# Side-chain swaps in a nanobody directed at a DUF771 protein

The target was the DUF771 domain-containing protein of *Dolosigranulum pigrum*.

Target sequence: MMQTLQVNIPVPSDMVLIKRVDYEAMLTRVEREKIWTMNDLEDITGRGQRWLKENILYVYRDELDLMQGGFVKFPEKRGEQWKFEARRMSDWLDVHLKEVM

Starting nanobody, numbered sequentially along the chain: QVQLVESGGGLVQAGGSLRLSCAASGSISSKSTTGWYRQAPGKQRELVATITSSGRSYYADSVKGRFTISRDNAKNTVYLQMNSLKPEDTAVYYCRHIVRLRPRYDGYWGQGTQVTVSS

Structure prediction before any mutation:
């Protein structure tokens, strides 16, 4: 039988006590609100840029393109980068990649 | 409830031109992408070009600069102008009308039209 000592330790006024699971959920929410680059999309999907362009991005452009009311910035000018709204892109991928894979 | 009919295929010499048409019958979503795909014998079907409802286009690297996709909304028809054709362009060409009806929706496909480019 383990002996224990109980003590009261005040939480500093600039700190909060939260469960680890709640802290991890907050970190996940912050990441999901980020803007992704093409490299991020490649890392998340495990697919190369060419595959993503030819099987996802340009196929579903009417739905995805920011200029069409979507959440993906398609490059239009030299030097422009792909940008993906992380939350909407993640939700979209969950629905679509399961069927493609 | 959409039927797609490809036409304009045939036999052509290398360096020649063809214009493919994809006519749609039935109700089409106003926010739909149309694509041209091709499949050579023994190979996977590959994307050639797409055009959005607003007229924005994309081309695969292998055809960029040689092929032009366009649409005529009044005729419910999408065209693929193929210039400077090469023997490597020989394939069955399919049009695909992509509509988001469900998460797994694959779109409507035509029956295909044969393009043969002789050397």
């Amino acid at each position: 039988m383990m002996q224990t000592l109980q003590v009261n330790i005040p939480v500093p006024s600039d700190m909060v006590l939260i469960k680890r699971v709640d802290y991890e959920a907050m970190l996940t929410r912050v990441e999901r609100e980020k803007i992704w680059t093409m490299n991020d999309l490649e890392d998340i999907t495990g697919r190369g840029q060419r595959w993503l362009k030819e099987n996802i991005l340009y196929v579903y452009r009417d739905e995805l393109d920011l200029m069409q009311g979507g959440f993906v910035k398609f490059p239009e000018k030299r030097g422009e980068q792909w940008k993906f709204e992380a939350r909407r892109m993640s939700d979209w991928l969950d629905v679509h990649l399961k069927e493609v894979m | 409830q959409v039927q797609l009919v490809e036409s304009g295929g045939g036999l052509v010499q290398a360096g020649g031109s063809l214009r493919l048409s994809c006519a749609a019958s039935g109700s089409i979503s106003s926010k739909s992408t149309t694509g041209w795909y091709r499949q050579a014998p023994g190979k996977q079907r590959e994307l050639v070009a797409t055009i959005t409802s607003s007229g924005r286009s994309y081309y695969a690297d292998s055809v960029k600069g040689r092929f032009t996709i366009s649409r005529d909304n009044a005729k419910n028809t999408v065209y693929l102008q193929m210039n400077s054709l090469k023997p490597e362009d020989t394939a069955v060409y399919y049009c695909r009308h992509i509509v988001r009806l469900r998460p797994r929706y694959d779109g409507y496909w035509g029956q295909g039209t044969q393009v043969t480019v002789s050397s």

All structures and binding effects described here were computed, and none was measured.

## T33E+Y58F

T33E+Y58F was expected to weaken binding greatly. Binder Thr33, in CDR1, had hydrogen-bonded to target Asp62, while binder Tyr58, in CDR2, lay against the target's own Tyr58. The variant could not be placed reliably. A glutamate beside Asp62 may have been repelled, although the loss of the tyrosine hydroxyl could also have contributed.

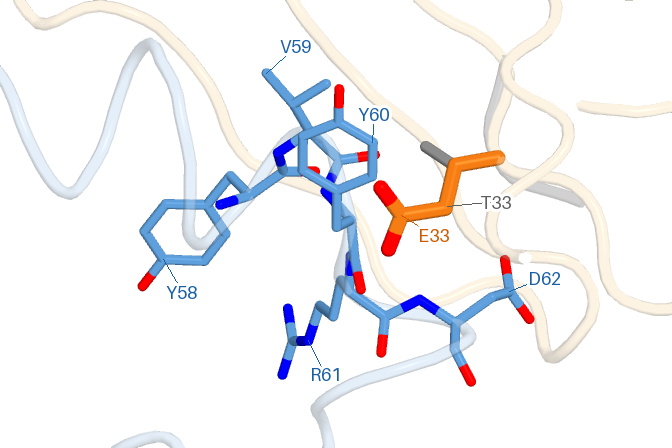
T33E laid onto the earlier pose near target Tyr58 to Asp62, with the old side chain gray, the new one orange and target residues blue. Here and below, any dashes link polar atoms that lie close in one sampled model; the description keeps to bonds found in a majority of the models.

## S32H+T50R

S32H+T50R: a much worse binder, by prediction. Binder Ser32, in CDR1, had only grazed target Asp62, and binder Thr50, in CDR2, had only grazed target Tyr58. No dependable complex emerged, so crowding by either larger side chain remained a conjecture.

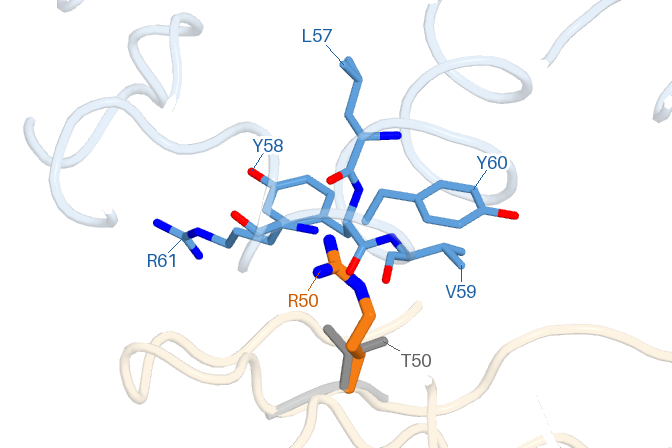
T50R laid onto the earlier pose, with target Leu57 to Arg61.

## R56H+R100K

The R56H+R100K variant was predicted to bind about as well as the running best, and was not retained. Binder Arg56, in CDR2, had formed salt bridges with target Asp65 and Glu76 and touched Met67, but lay close to the like-charged Arg61. His56 kept only the contact with Arg61, so relief from repulsion may have offset the lost bridges. In CDR3, Lys100 preserved the salt bridge to target Glu63.

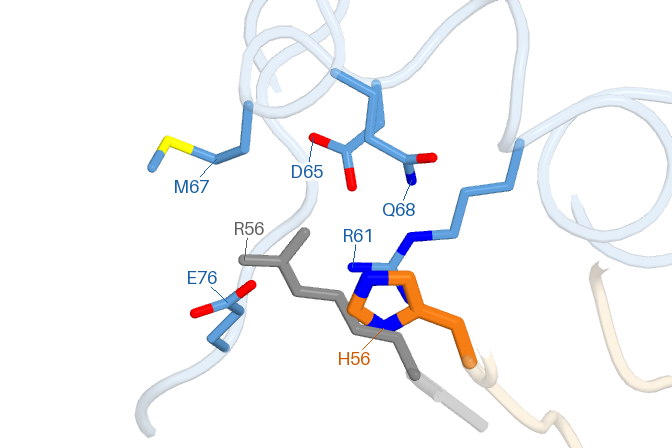
R56H with target Arg61, Asp65, Met67, Gln68 and Glu76.

## R56Y+R104H

If R56Y+R104H was made, binding was predicted to be better, and this variant became the running best. Binder Tyr56 rested against target Arg61 and Gln68 and hydrogen-bonded to Asp65 and Gln68. A neutral ring with a polar tip plausibly suited this patch of mixed charge. In CDR3, His104 formed a hydrogen bond to target Glu99, where Arg104 had made no lasting contact. Binder Thr33 also shifted its hydrogen bonding from target Asp62 to the Val59 backbone, while Thr52 and Ser54 engaged Asp62. Neither swap could be credited alone.

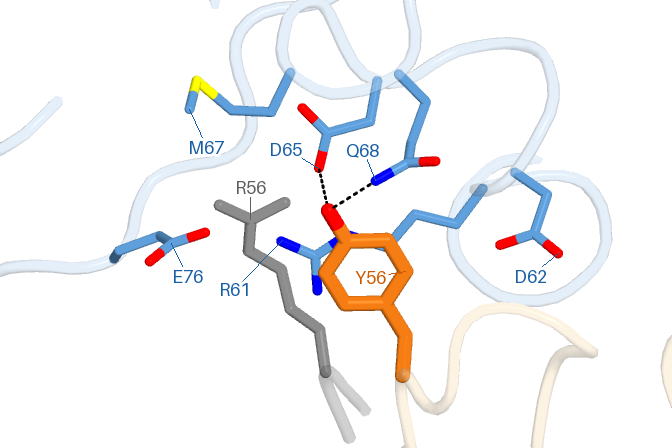
R56Y with target Arg61, Asp62, Asp65, Met67, Gln68 and Glu76.

## S53R+Y56S

When S53R+Y56S was introduced into the running best, predicted binding was severely weakened. Binder Ser53 had held target Asp62 through both backbone and side chain, and Tyr56 had covered Arg61 and Gln68. The modelled arrangement became uncertain. Arginine may have been too long for the first site despite its complementary charge, or serine too small for the second.

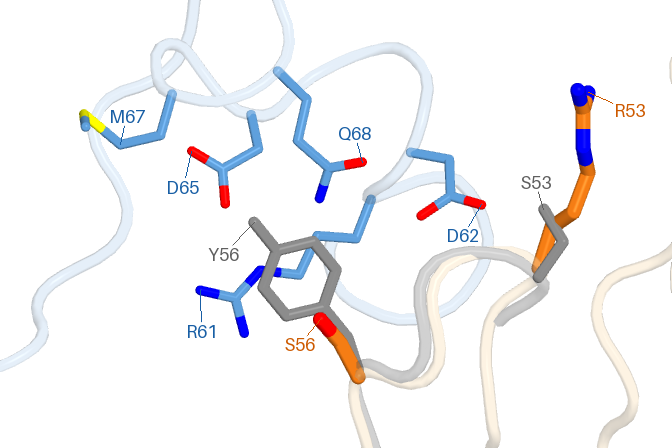
Y56S and S53R with target Arg61, Asp62, Asp65, Met67 and Gln68.

## R100K+P103G+Y105H

R100K+P103G+Y105H was expected to improve binding, and all three CDR3 swaps were carried forward. Binder Tyr105 had lain against target Tyr60 and His96 and hydrogen-bonded to Glu63. His105 kept these interactions, reached Glu99, and added hydrogen bonds to His96 and Glu99. Lys100 maintained the Glu63 salt bridge, whereas Gly103 gave up the backbone hydrogen bond from Pro103 to His96. The compact imidazole, able to donate and accept hydrogen bonds, offered a plausible explanation, perhaps aided by a more flexible loop.

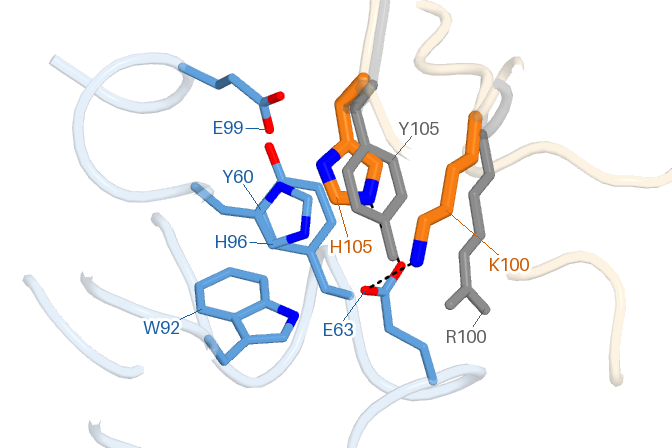
Y105H and R100K with target Tyr60, Glu63, Trp92, His96 and Glu99.

## Y56T+Y58I

Y56T+Y58I: a far poorer predicted binder. Binder Tyr56 had contacted target Arg61 and Gln68, and binder Tyr58 had contacted target Glu54 and Tyr58. Without the rings, no trustworthy placement was found, possibly because short, branched side chains could not cover the same surface.

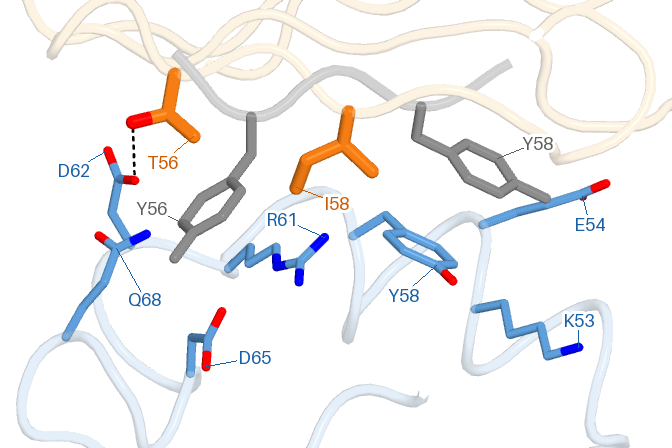
Y56T and Y58I with target Lys53, Glu54, Tyr58, Arg61, Asp62, Asp65 and Gln68.

## S53R+Y56P+I98Y

The S53R+Y56P+I98Y variant was predicted to bind much less avidly than the running best. Binder Arg53 kept the backbone hydrogen bond to target Asp62, but Pro56 lost the tyrosine's contacts. In CDR3, Ile98 had skimmed target Val59 and Tyr60, whereas Tyr98 met Val59 and bonded to the Glu54 backbone. The nanobody shifted, bringing its framework against target Arg50 while His105 lost its hold on Tyr60 and its bonds to Glu63 and His96. The new contacts apparently did not compensate.

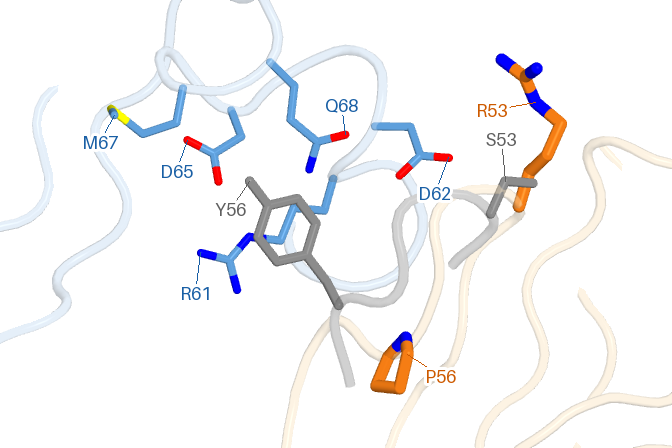
Y56P and S53R with target Arg61, Asp62, Asp65, Met67 and Gln68.

## T33L+G103N+H105Y

If T33L+G103N+H105Y was made, binding was expected to be far poorer. Binder Leu33 touched target Tyr60 but lacked the hydroxyl with which threonine had bonded to the Val59 backbone. Tyr105 retained the hydrogen bond to target Glu63 but lost those to His96 and Glu99, and Asn103, like glycine, made only marginal contact. The loss of polar interactions in both loops was a reasonable explanation.

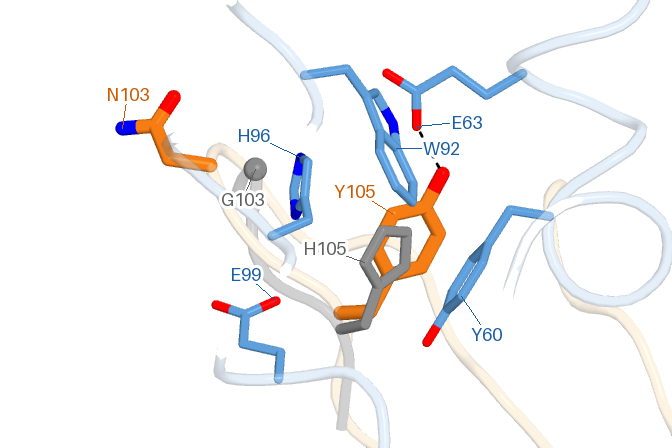
H105Y and G103N with target Tyr60, Glu63, Trp92, His96 and Glu99.

## Y56E+Y58V+G103T

When Y56E+Y58V+G103T was introduced, predicted binding fell sharply and the complex could not be modelled with confidence. The swaps removed the binder rings facing target Arg61, Gln68, Glu54 and Tyr58, and added a branched side chain near His96. Glu56 might also have been repelled by target Asp65, but the causes could not be separated.

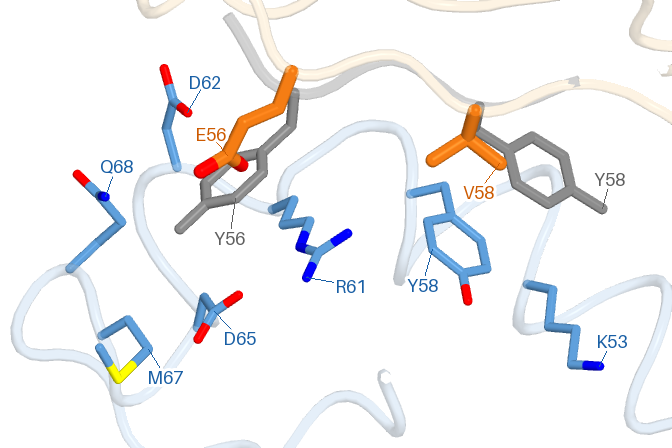
Y56E and Y58V laid onto the earlier pose, with target Lys53, Tyr58, Arg61, Asp62, Asp65, Met67 and Gln68.

## T52N+H105Y

T52N+H105Y was expected to weaken binding markedly. Binder Asn52 reproduced the threonine's contacts with target Asp62, although nearby Ser54 lost its bonds to that residue and Ser53 gained one. Tyr105 reached target Trp92 but again lacked the histidine's side-chain hydrogen bonds to His96 and Glu99. This recurrence supported histidine at 105, without excluding harm from the disturbed CDR2.

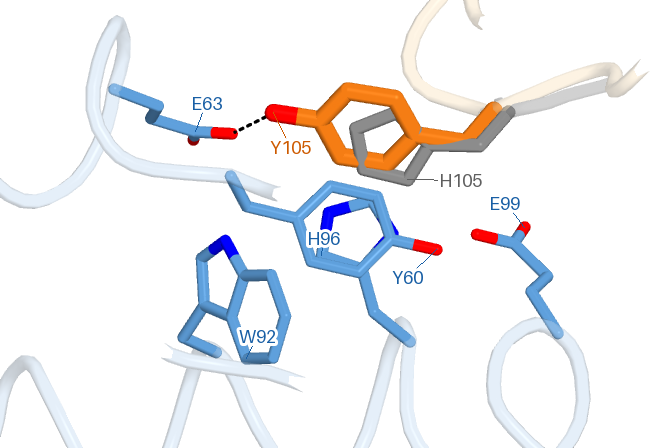
H105Y with target Tyr60, Glu63, Trp92, His96 and Glu99.

## Y58F+G103N

Y58F+G103N: a substantially worse binder in the prediction. Binder Phe58 stayed against target Tyr58 but no longer touched Glu54. Asn103 made no persistent contact, and binder His105 lost a hydrogen bond to target Glu99. These modest changes did not fully explain so large a decline, though replacing glycine may have constrained CDR3.

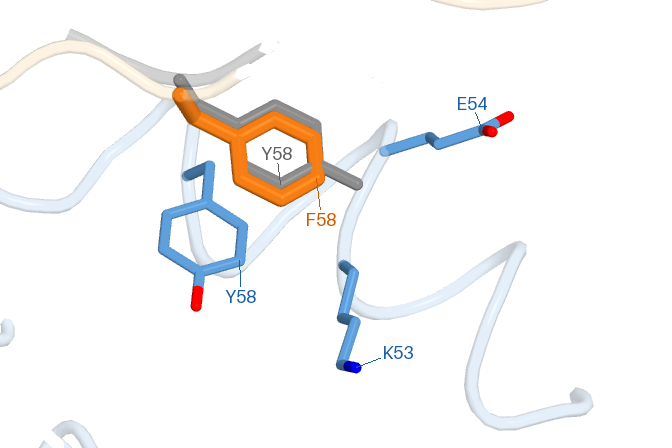
Y58F with target Lys53, Glu54 and Tyr58.

## Y56D+Y58F+G103F

The Y56D+Y58F+G103F variant was predicted to bind less avidly than the running best. Binder Asp56 still met target Arg61, but lost Gln68 and placed a negative charge near Asp65, probably at some cost. Phe58 this time retained both target Glu54 and Tyr58, so that contact did not strictly need a hydroxyl. Phe103 only brushed target Val95, and binder Thr33 returned from the Val59 backbone to Asp62.

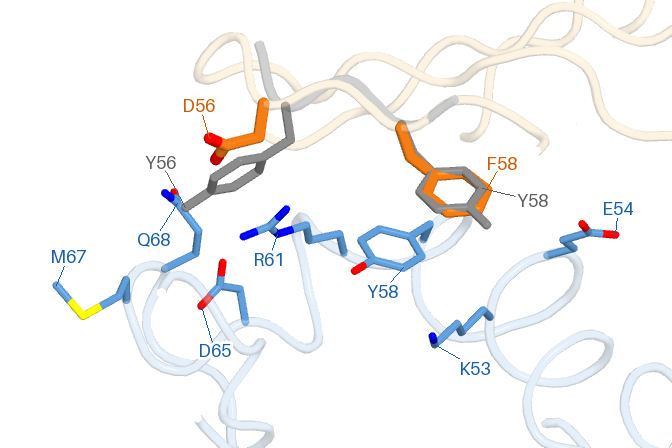
Y56D and Y58F with target Lys53, Glu54, Tyr58, Arg61, Asp65, Met67 and Gln68.

## T33N

If T33N was made, binding was predicted to be poorer. Binder Asn33 preserved the hydrogen bond to the target Val59 backbone but lost the threonine's close fit against that residue, and binder Ser54 lost its bond to target Gln68. This isolated swap suggested that the site benefited from both the hydroxyl and the methyl group of threonine, consistent with the glutamate and leucine variants.

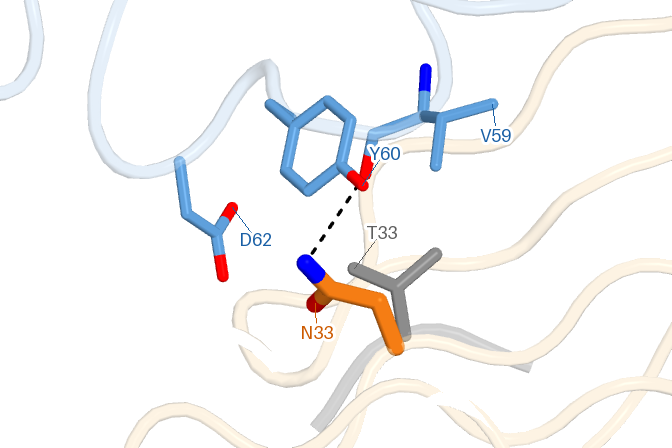
T33N with target Val59, Tyr60 and Asp62.

## T33L+S54M

When T33L+S54M was introduced, predicted binding was greatly weakened, with no reliable placement on the target. Binder Thr33 had bonded to the target Val59 backbone, and Ser54 to Asp62 and Gln68. Exchanging small hydroxyl side chains for larger nonpolar ones probably left these polar groups without suitable partners.

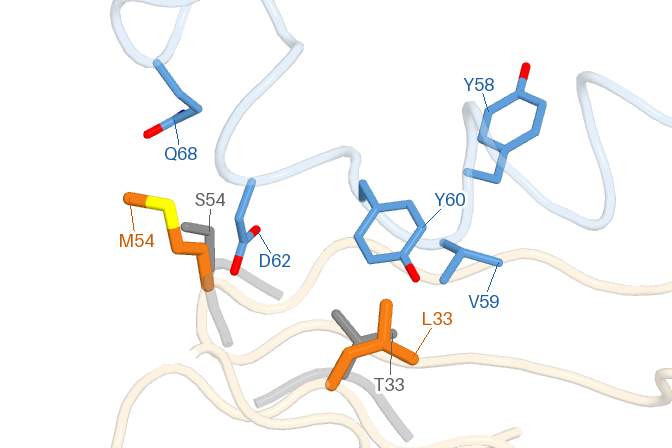
S54M and T33L with target Tyr58, Val59, Tyr60, Asp62 and Gln68.

## S32I

S32I was expected to improve binding, and it joined the running best. Binder Ser32 had made no lasting contact, whereas Ile32 settled against target Tyr60. Binder Ile98 closed onto the same residue, and Lys100 fitted less snugly against target Glu63. Because the swap stood alone, the gain could be assigned to it, most plausibly through hydrophobic burial of the tyrosine ring.

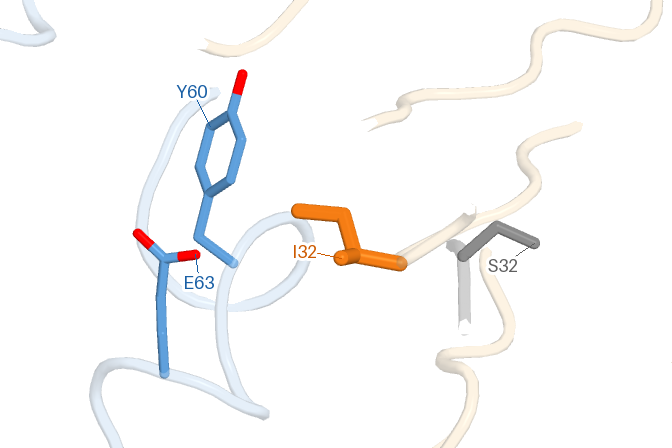
S32I with target Tyr60 and Glu63.

## T52I+S54T+G103A

T52I+S54T+G103A: a much weaker predicted binder. Binder Ile52 lost the hydrogen bond to target Asp62 and lay against Arg61 instead. Thr54 kept its bond to target Gln68 but released Asp62, and Ala103 made no stable contact. The nanobody moved, separating Ile32 from target Tyr60 and Thr33 from Val59. Although binder Thr33 and Ser53 gained bonds to Asp62, the original CDR2 arrangement seemed important for positioning CDR1.

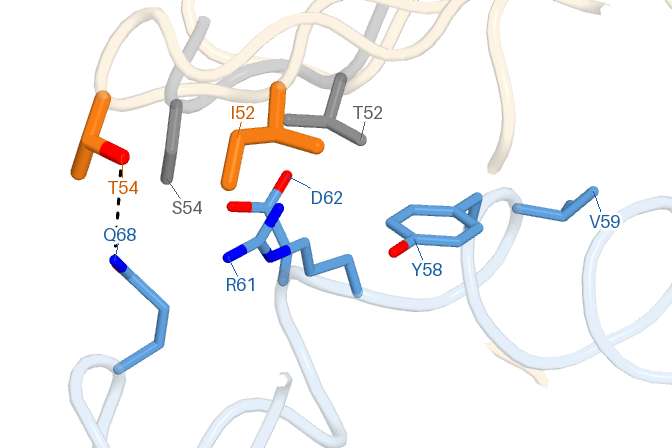
T52I and S54T with target Tyr58, Val59, Arg61, Asp62 and Gln68.

## Y56I+Y58R

The Y56I+Y58R variant was expected to bind far less avidly than the running best, and yielded no credible complex. Binder Ile56 could not supply the tyrosine's hydrogen bond to target Gln68, and Arg58 replaced the ring lying against target Glu54 and Tyr58. Any attraction between the arginine and Glu54 was apparently insufficient.

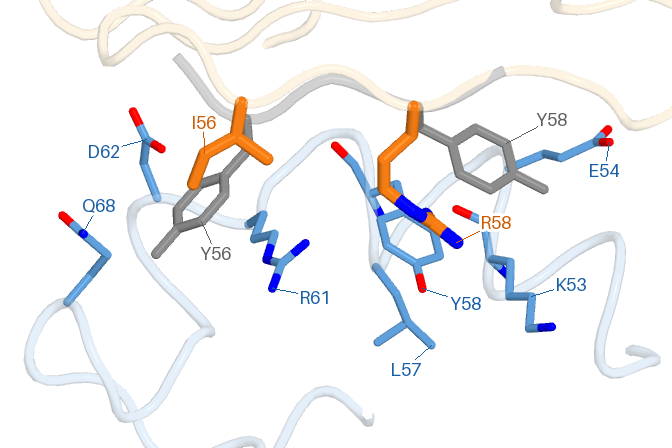
Y56I and Y58R laid onto the earlier pose, with target Lys53, Glu54, Leu57, Tyr58, Arg61, Asp62 and Gln68.

## K31I+G107Q

If K31I+G107Q was made, binding was predicted to be better, and both swaps were kept. In the binder, neither Lys31 nor Ile31 made steady contact, and Gln107 only brushed target Glu99, which glycine had not reached. Binder Ser53 regained its side-chain hydrogen bond to target Asp62, but poorer variants had done so too. The contacts therefore left the improvement largely unexplained.

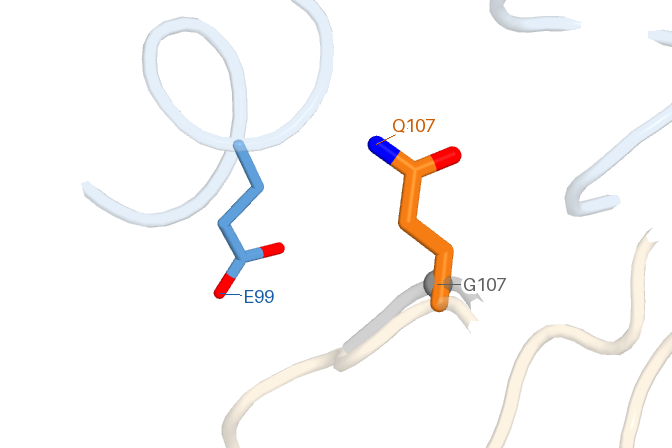
G107Q with target Glu99.

## The final design and the preferences of the target

The best design overall carried K31I+S32I+R56Y+R100K+P103G+R104H+Y105H+G107Q. It was predicted to bind far better than the starting nanobody, through a confidently modelled interface.

Final sequence: QVQLVESGGGLVQAGGSLRLSCAASGSISSIITTGWYRQAPGKQRELVATITSSGYSYYADSVKGRFTISRDNAKNTVYLQMNSLKPEDTAVYYCRHIVKLRGHHDQYWGQGTQVTVSS

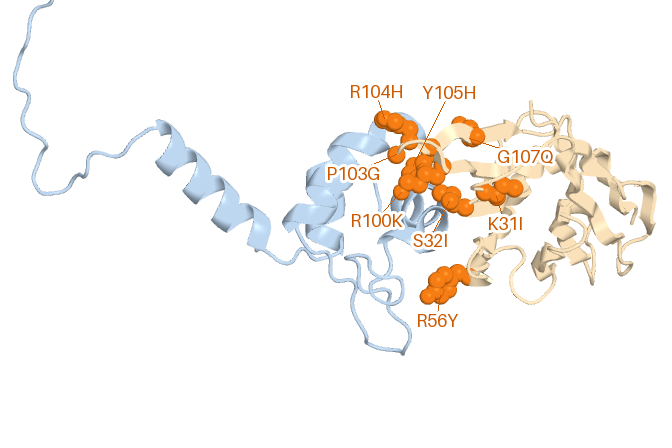
The whole final complex, with the target pale blue, the binder pale orange and side chains that differ from the start as orange spheres.

Along the target stretch from Glu54 to Gln68, the predictions favored small hydroxyl side chains flanked by rings. Binder Thr52, Ser53 and Ser54 surrounded target Asp62, and Thr33 both fitted against Val59 and bonded to its backbone. Binder Tyr56 covered target Arg61 and Gln68, while binder Tyr58 lay against target Glu54 and Tyr58, with framework Leu47 also meeting Glu54. Target Tyr60 was well served by the nonpolar Ile32 and Ile98.

For CDR3, the predictions favored a positive charge at binder position 100 opposite target Glu63, with lysine and arginine both forming the bridge. They also favored His104 beside target Glu99, and His105 linking Tyr60, Glu63, His96 and Glu99. Glycine appeared preferable at binder position 103, since every variant replacing it fared worse.

The predictions disfavored larger side chains at binder positions 33 and 52 to 54; small, aliphatic or acidic residues at 56; any tested replacement of binder Tyr58; and a return to tyrosine at 105. Most of these preferences were inferred from combined swaps. Only isoleucine over serine at 32 and threonine over asparagine at 33 were supported by swaps made alone.